# Designing a minibinder for Cas4

The target is the CRISPR-associated protein Cas4 from Thermoprotei.

Target sequence: MPEQKITKILYDYKLEEFVKRLEELQNPSVYYVSDLIYCPWKRYFRLRFPYLTFTFEPLAVMGELVHRGLQGILVEKGFQPEYEVSRTIRVNNEEVIIKGRIDAYKPGELVEIKTSRGYTDSLPYPHHLLQVKLYMELTNVEKATLIYVSSDKIIEYDVKLDEPVLEKLLQETMNLSVAPRWDWECRSCVFYKICPHRINK

Starting binder sequence: SNLLRNLIKRIAELKEVPPEKKVQSLKNMLKGYLGFDDPKIRKEFTEELLELFKEGRQTPERVDEIFDKYERRSQ

Predicted starting complex, target first:
Amino acid sequence: MPEQKITKILYDYKLEEFVKRLEELQNPSVYYVSDLIYCPWKRYFRLRFPYLTFTFEPLAVMGELVHRGLQGILVEKGFQPEYEVSRTIRVNNEEVIIKGRIDAYKPGELVEIKTSRGYTDSLPYPHHLLQVKLYMELTNVEKATLIYVSSDKIIEYDVKLDEPVLEKLLQETMNLSVAPRWDWECRSCVFYKICPHRINK
Amino acid sequence: SNLLRNLIKRIAELKEVPPEKKVQSLKNMLKGYLGFDDPKIRKEFTEELLELFKEGRQTPERVDEIFDKYERRSQ
Repeated sequence: MPEQKITKILYDYKLEEFVKRLEELQNPSVYYVSDLIYCPWKRYFRLRFPYLTFTFEPLAVMGELVHRGLQGILVEKGFQPEYEVSRTIRVNNEEVIIKGRIDAYKPGELVEIKTSRGYTDSLPYPHHLLQVKLYMELTNVEKATLIYVSSDKIIEYDVKLDEPVLEKLLQETMNLSVAPRWDWECRSCVFYKICPHRINK
Repeated sequence: SNLLRNLIKRIAELKEVPPEKKVQSLKNMLKGYLGFDDPKIRKEFTEELLELFKEGRQTPERVDEIFDKYERRSQ
């Protein structure tokens, strides 16, 4: 008598979620917050080859489960988990749609949760700060917490939005004018072997 | 399992992606799939797909045949 294993449930859930999103992942008018904080060419290749981006990594799955747990606690404090934000912007007579999903949101406040097997003393990471700043700009909140959860520490940071970041990041992404955005990106990019702009390291 | 098969077929059809890159993506994709839980079976499956992709004969029917072969062996 075959029994369905819990790992199979998780795998099928992640695969179904991915397949449901495939058509939207190919929409050239949509820019996700993650597109704006990473390499513009990564979005370019995702639009063409979204099928190459599905993965099932145990550490990433563990991180998602920790997210869900913390989000569940924050619901009791009035936060909405997985809060979707969207803004339509006109650029050069074209409409583009900025989309994001905030880990926990309530009026006037948001929380971004990061999980990892270990963090160095170099926290907070610049791209995580940029992500939170984008959410603050899109929602107009002034109170934002970036929290890191790992096996040996829980550390949080108050994030301030001193100046807008969206317009610059959007223009760089639309124009493909930065490649990579971060020195470390090409090393782990799913599109490394087909990217003409990859750096060797 | 039909969703996974269909995704593999879509990857197989990509003409702009080298066969080796297609197979690397499939290895990542299959990492948690219990139908191919045995690493030896996953390796043999991906190696057979690599040969198929290098030959340019990756029809949906051939992908299904290879998938069925290895899924059955892992039961």

Every structure and every effect on binding described here comes from computation, with no experimental measurement behind it.

## T46I

Q: The starting binder has no reliably modelled position on the target, so T46, in its third helix, has no known partner. How does the T46I candidate stack up against the starting design on predicted binding?

A: Ahead of it, and T46I becomes the incumbent. I46 makes no consistent contact with the target, so the effect is presumably indirect. Isoleucine is more hydrophobic than threonine and better suited to a helix, and it may steady the binder's own fold.

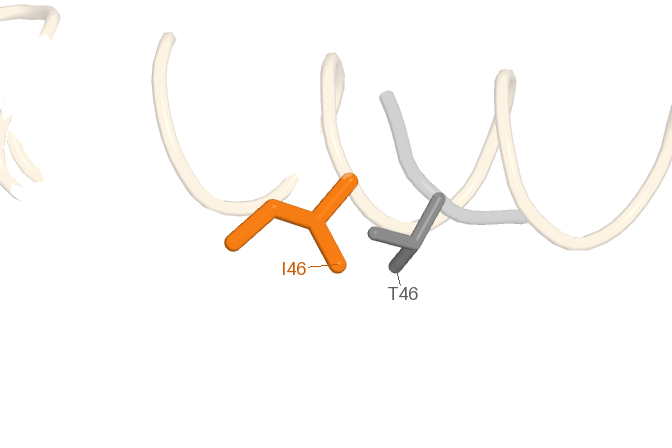
T46I, with the old binder overlaid on the new pose, the old side chain gray and the new one orange; target residues, blue in these close-ups, are too distant to appear here. Each close-up shows one of several predicted models, with close polar atoms joined by dashes; the text counts only contacts that most of the models share.

## L3D

Q: Binder L3, in the first helix, rests against the target's L15, E16 and V19. What happens to predicted affinity when L3D is introduced?

A: It holds about steady, and the incumbent stays. D3 still touches L15 and V19 but no longer meets E16. That a short acid can stand in for leucine suggests this hydrophobic contact contributes little, perhaps because the end of the helix is partly exposed to water.

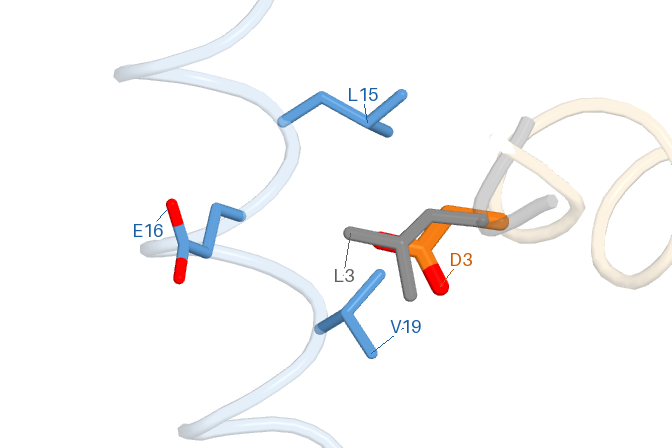
L3D with target residues L15, E16 and V19.

## K21Q

Q: Binder K21, in the second helix, lies against the target's L52 and I194 and hydrogen-bonds to the backbone of V190. Predict the consequence of K21Q for target engagement.

A: Probably stronger engagement, and the substitution is carried forward. Q21 keeps the V190 hydrogen bond and the I194 contact while letting go of L52. A neutral amide may be easier than a charged amine to tuck among hydrophobic side chains, especially with the target's positive K193 close by.

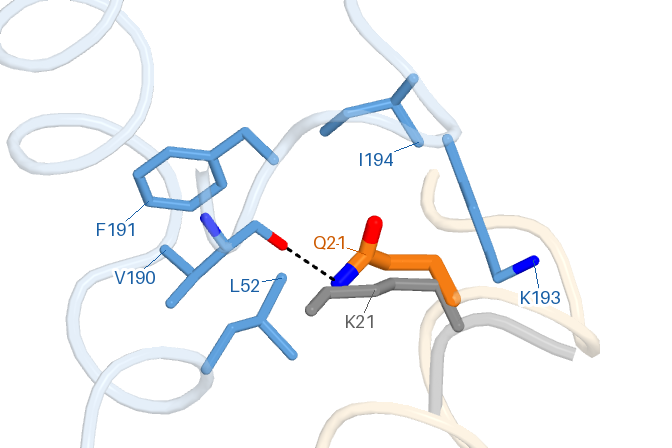
K21Q with target residues L52, V190, F191, K193 and I194.

## R10D

Q: Binder R10, in the first helix, leans on the target's Y51. Where does the R10D candidate stand against the incumbent on predicted binding?

A: Behind it, so arginine stays. D10 still touches Y51, and binder L14 now reaches that tyrosine too, so the contacts alone do not explain the drop. Arginine's long, positive side chain may suit an aromatic ring better than a short carboxylate does, and aspartate is also a poorer helix former.

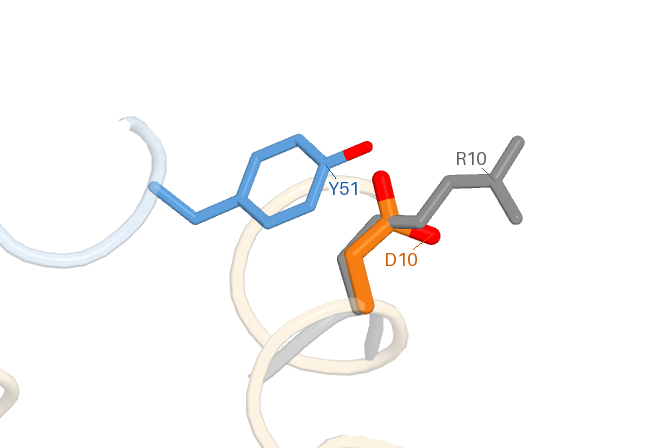
R10D beside target residue Y51.

## L34P

Q: Binder L34 sits in a loop and touches the target's T7. How does predicted affinity respond to L34P?

A: It hardly moves, and the candidate is set aside. P34 meets the target's Q4, T7, K8 and Y11. Elsewhere, binder L7 reaches target F54, and binder N28 forms a backbone-to-backbone hydrogen bond with target F56. The loop evidently accommodates proline, but a broader set of contacts need not bring a better prediction.

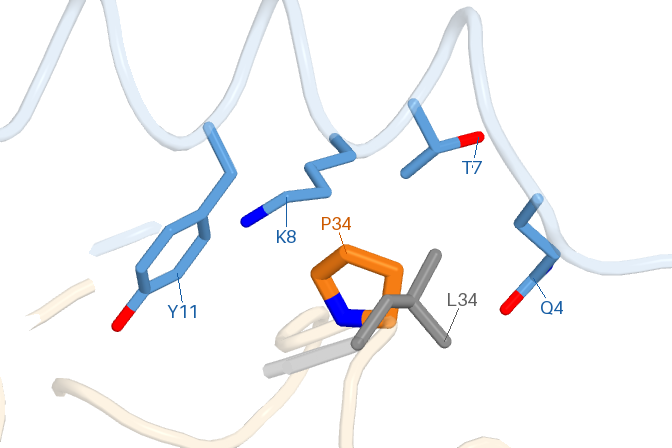
L34P with target residues Q4, T7, K8 and Y11.

## L4V

Q: Binder L4, in the first helix, contacts the target's L15. What should L4V do to target engagement?

A: Probably weaken it, so leucine is retained. V4 touches target Y11 instead, while binder L7 picks up L15. The backbone hydrogen bond between binder N28 and target F56 appears here too, and binder Q24 loses touch with target K193. Valine is shorter and less comfortable in a helix, so it may alter how the binder seats itself.

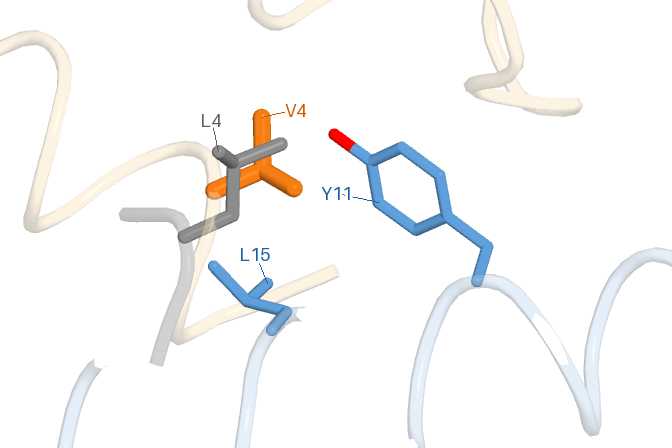
L4V with target residues Y11 and L15.

## L34Q

Q: The incumbent still has leucine at loop position 34, against the target's T7. How does the L34Q candidate compare on predicted binding?

A: It comes out ahead and becomes the incumbent, adding L34Q to T46I+K21Q. Q34 lies along the target's Q4, T7 and K8, all polar. Proline reached those residues without benefit, so the likely difference is chemical: glutamine's side chain can give and accept hydrogen bonds, which neither proline's nor leucine's can.

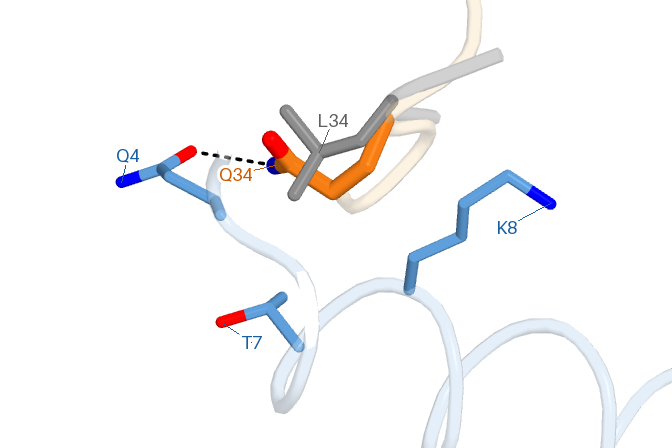
L34Q with target residues Q4, T7 and K8.

## Y33F

Q: Binder Y33, in the same loop, rests on the target's Y11. What becomes of predicted affinity when Y33F removes the hydroxyl?

A: It stays much the same, and the incumbent keeps its tyrosine. F33 preserves the contact with Y11. The ring, common to both residues, seems to supply whatever this position contributes.

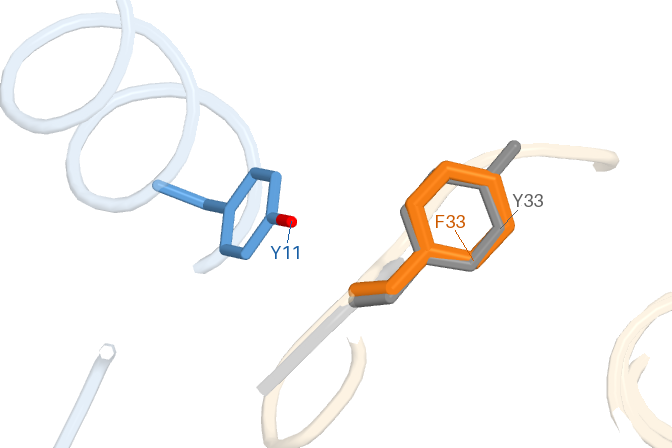
Y33F beside target residue Y11.

## Q24D

Q: Binder Q24, in the second helix, touches the target's K193. Predict the effect of Q24D on engagement.

A: Probably no real change, and the substitution is not kept. D24 stays against K193 and forms a salt bridge with it, as does binder E20. Surface salt bridges often yield little because both charges are already well solvated, which may be the case here.

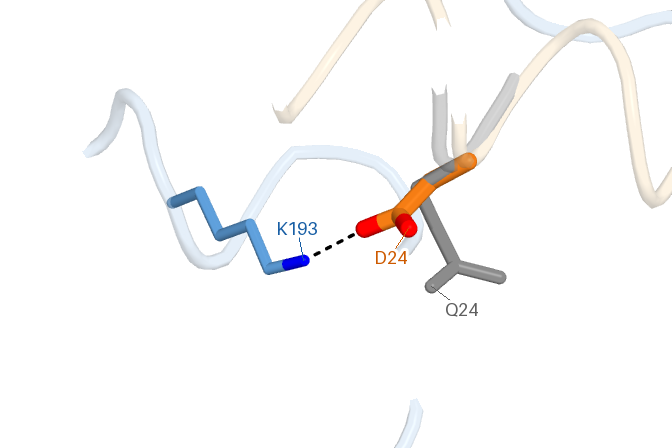
Q24D beside target residue K193.

## L7F

Q: Binder L7, in the first helix, nestles against the target's F18 and Y51. How does the L7F candidate measure up to the incumbent on predicted binding?

A: Far behind it, so L7 remains. F7 touches F18 and Y51 and also the target's V19, L22 and F54, while binder Q21 loses contact with target K193. A hydrophobic patch might seem to welcome a larger ring, but this one may have room only for leucine. The extra bulk could be disturbing the fit elsewhere.

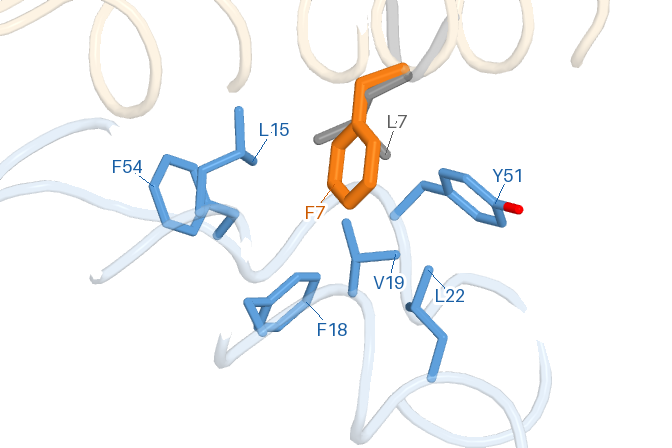
L7F with target residues L15, F18, V19, L22, Y51 and F54.

## L3D on T46I+K21Q+L34Q

Q: Binder L3 still meets the target's L15, E16 and V19, but the incumbent has acquired K21Q+L34Q since this position was tested. What does L3D do to predicted affinity in this setting?

A: Again it holds about steady, and leucine stays. As before, D3 retains L15 and V19 and gives up E16. The same result in both backgrounds supports the view that position 3 is tolerant.

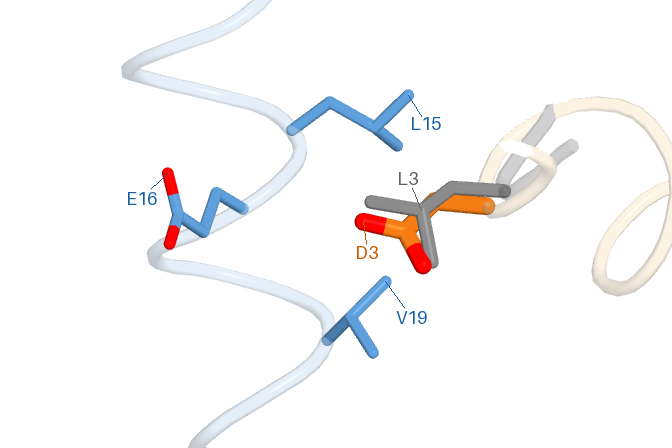
L3D in the updated binder, with target residues L15, E16 and V19.

## D37E

Q: Binder D37, in a loop, sits near the target's E3, which is also negative. What follows for engagement from D37E?

A: Probably no change, so the incumbent stands. E37 remains close to E3, and binder L7 loses its contact with target Y51. Lengthening the side chain leaves the like charges together, so this candidate cannot tell us whether removing the repulsion would help.

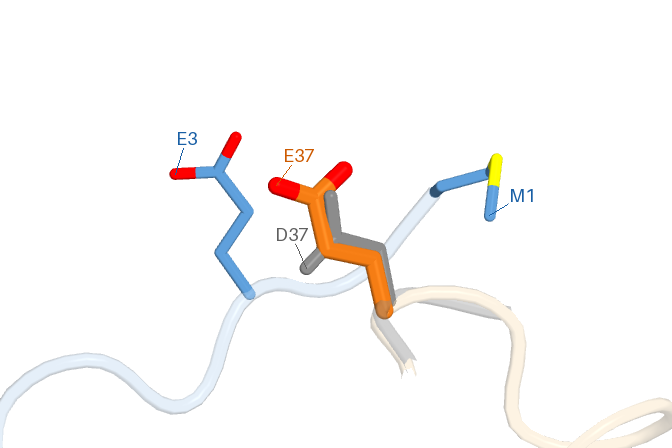
D37E with target residues M1 and E3.

## M29W

Q: Binder M29, in the second helix, lies against the target's F54, and its backbone hydrogen-bonds to target Y11. Where does the M29W candidate fall relative to the incumbent on predicted binding?

A: Far behind, and methionine is kept. W29 holds on to Y11 and F54, adds contact with Y51, and hydrogen-bonds to the backbone of Y51 and F54. However, binder I11 comes away from target Y51, and binder L14 from target L52. The rigid indole probably wins its own contacts by displacing its neighbours, where flexible methionine fits among them.

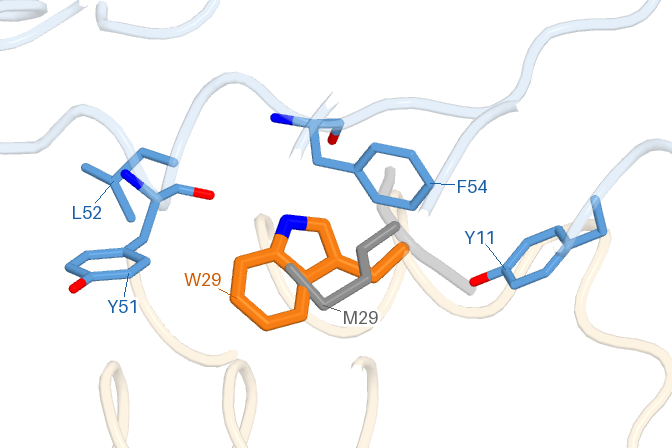
M29W with target residues Y11, Y51, L52 and F54.

## L14A

Q: Binder L14, in the loop after the first helix, touches the target's F49 and L52. Which way, if any, does predicted affinity move with L14A?

A: It rises, and L14A joins the incumbent. A14 contacts target Y51 instead. Binder Q21 also gains contact with target F191 and hydrogen bonds to the backbone of K193 and I194. The smaller side chain plausibly lets the binder settle closer, so the benefit may arise largely away from the substituted residue.

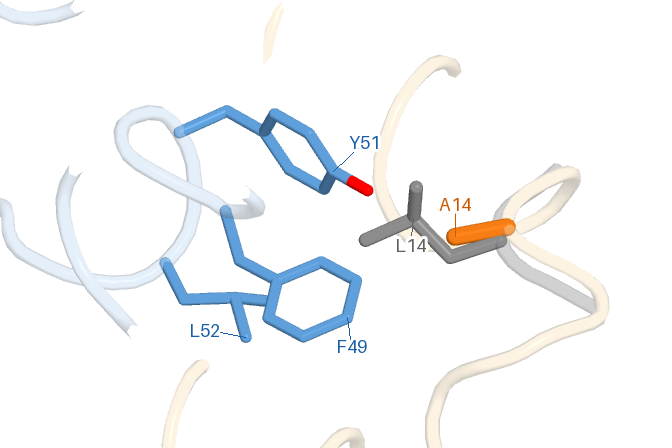
L14A with target residues F49, Y51 and L52.

## L4K

Q: In the present incumbent, binder L4 only grazes the target's Y11 and L15. Predict the consequence of L4K for engagement.

A: Probably much weaker engagement, and the candidate is dropped. K4 merely brushes Y11, binder Q34 loses target T7, and binder D37 is no longer close to target E3. Such faint contacts at position 4 do not account for so large a loss. Since valine also fared worse, leucine's shape and hydrophobicity together may help hold the binder in its fitting conformation.

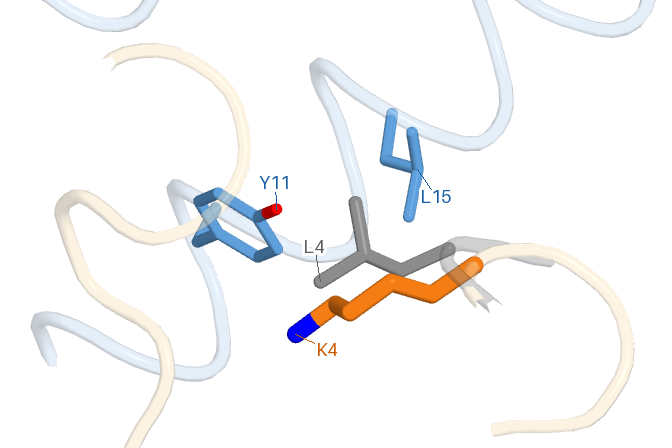
L4K with target residues Y11 and L15.

## What this target wants

The best design is T46I+K21Q+L34Q+L14A. Its predicted binding is far better than that of the start, and its interface is modelled with confidence.

Final binder sequence: SNLLRNLIKRIAEAKEVPPEQKVQSLKNMLKGYQGFDDPKIRKEFIEELLELFKEGRQTPERVDEIFDKYERRSQ

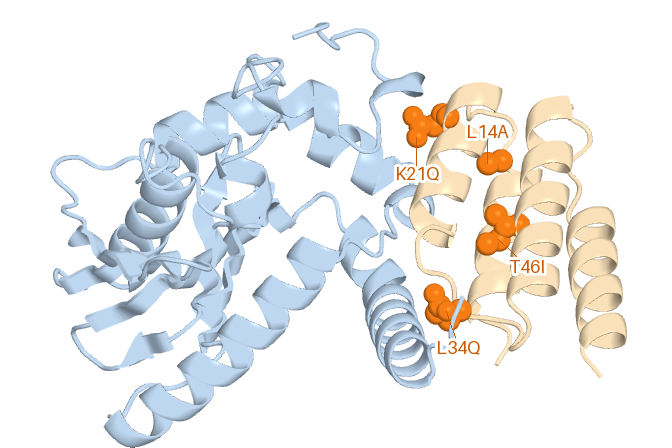
The final complex, with the target pale blue, the binder pale orange and the side chains that differ from the start shown as orange spheres.

The predictions favor moderately sized hydrophobic side chains over the target's F18, Y51, L52 and F54, supplied by binder L7, I11 and M29. Alanine is preferred to leucine at binder position 14, and arginine to aspartate at 10, both beside target Y51. Binder E16 and K31 add salt bridges to target R48 and E57, though neither was varied.

Glutamine is favored on either side of this patch. Binder Q21 hydrogen-bonds to the target backbone at V190, K193 and I194, and in the final model binder Q34 hydrogen-bonds to target Q4. The predictions also favor binder I46 and L4, despite their having little or no direct contact.

The changes to avoid are large aromatics at binder positions 7 and 29, aspartate at 10, and valine or lysine at 4. Positions 3, 24, 33 and 37 tolerate the substitutions tried without gaining from them. Overall, the predictions reward side chains whose size and polarity match their surroundings more than those that simply touch more of Cas4.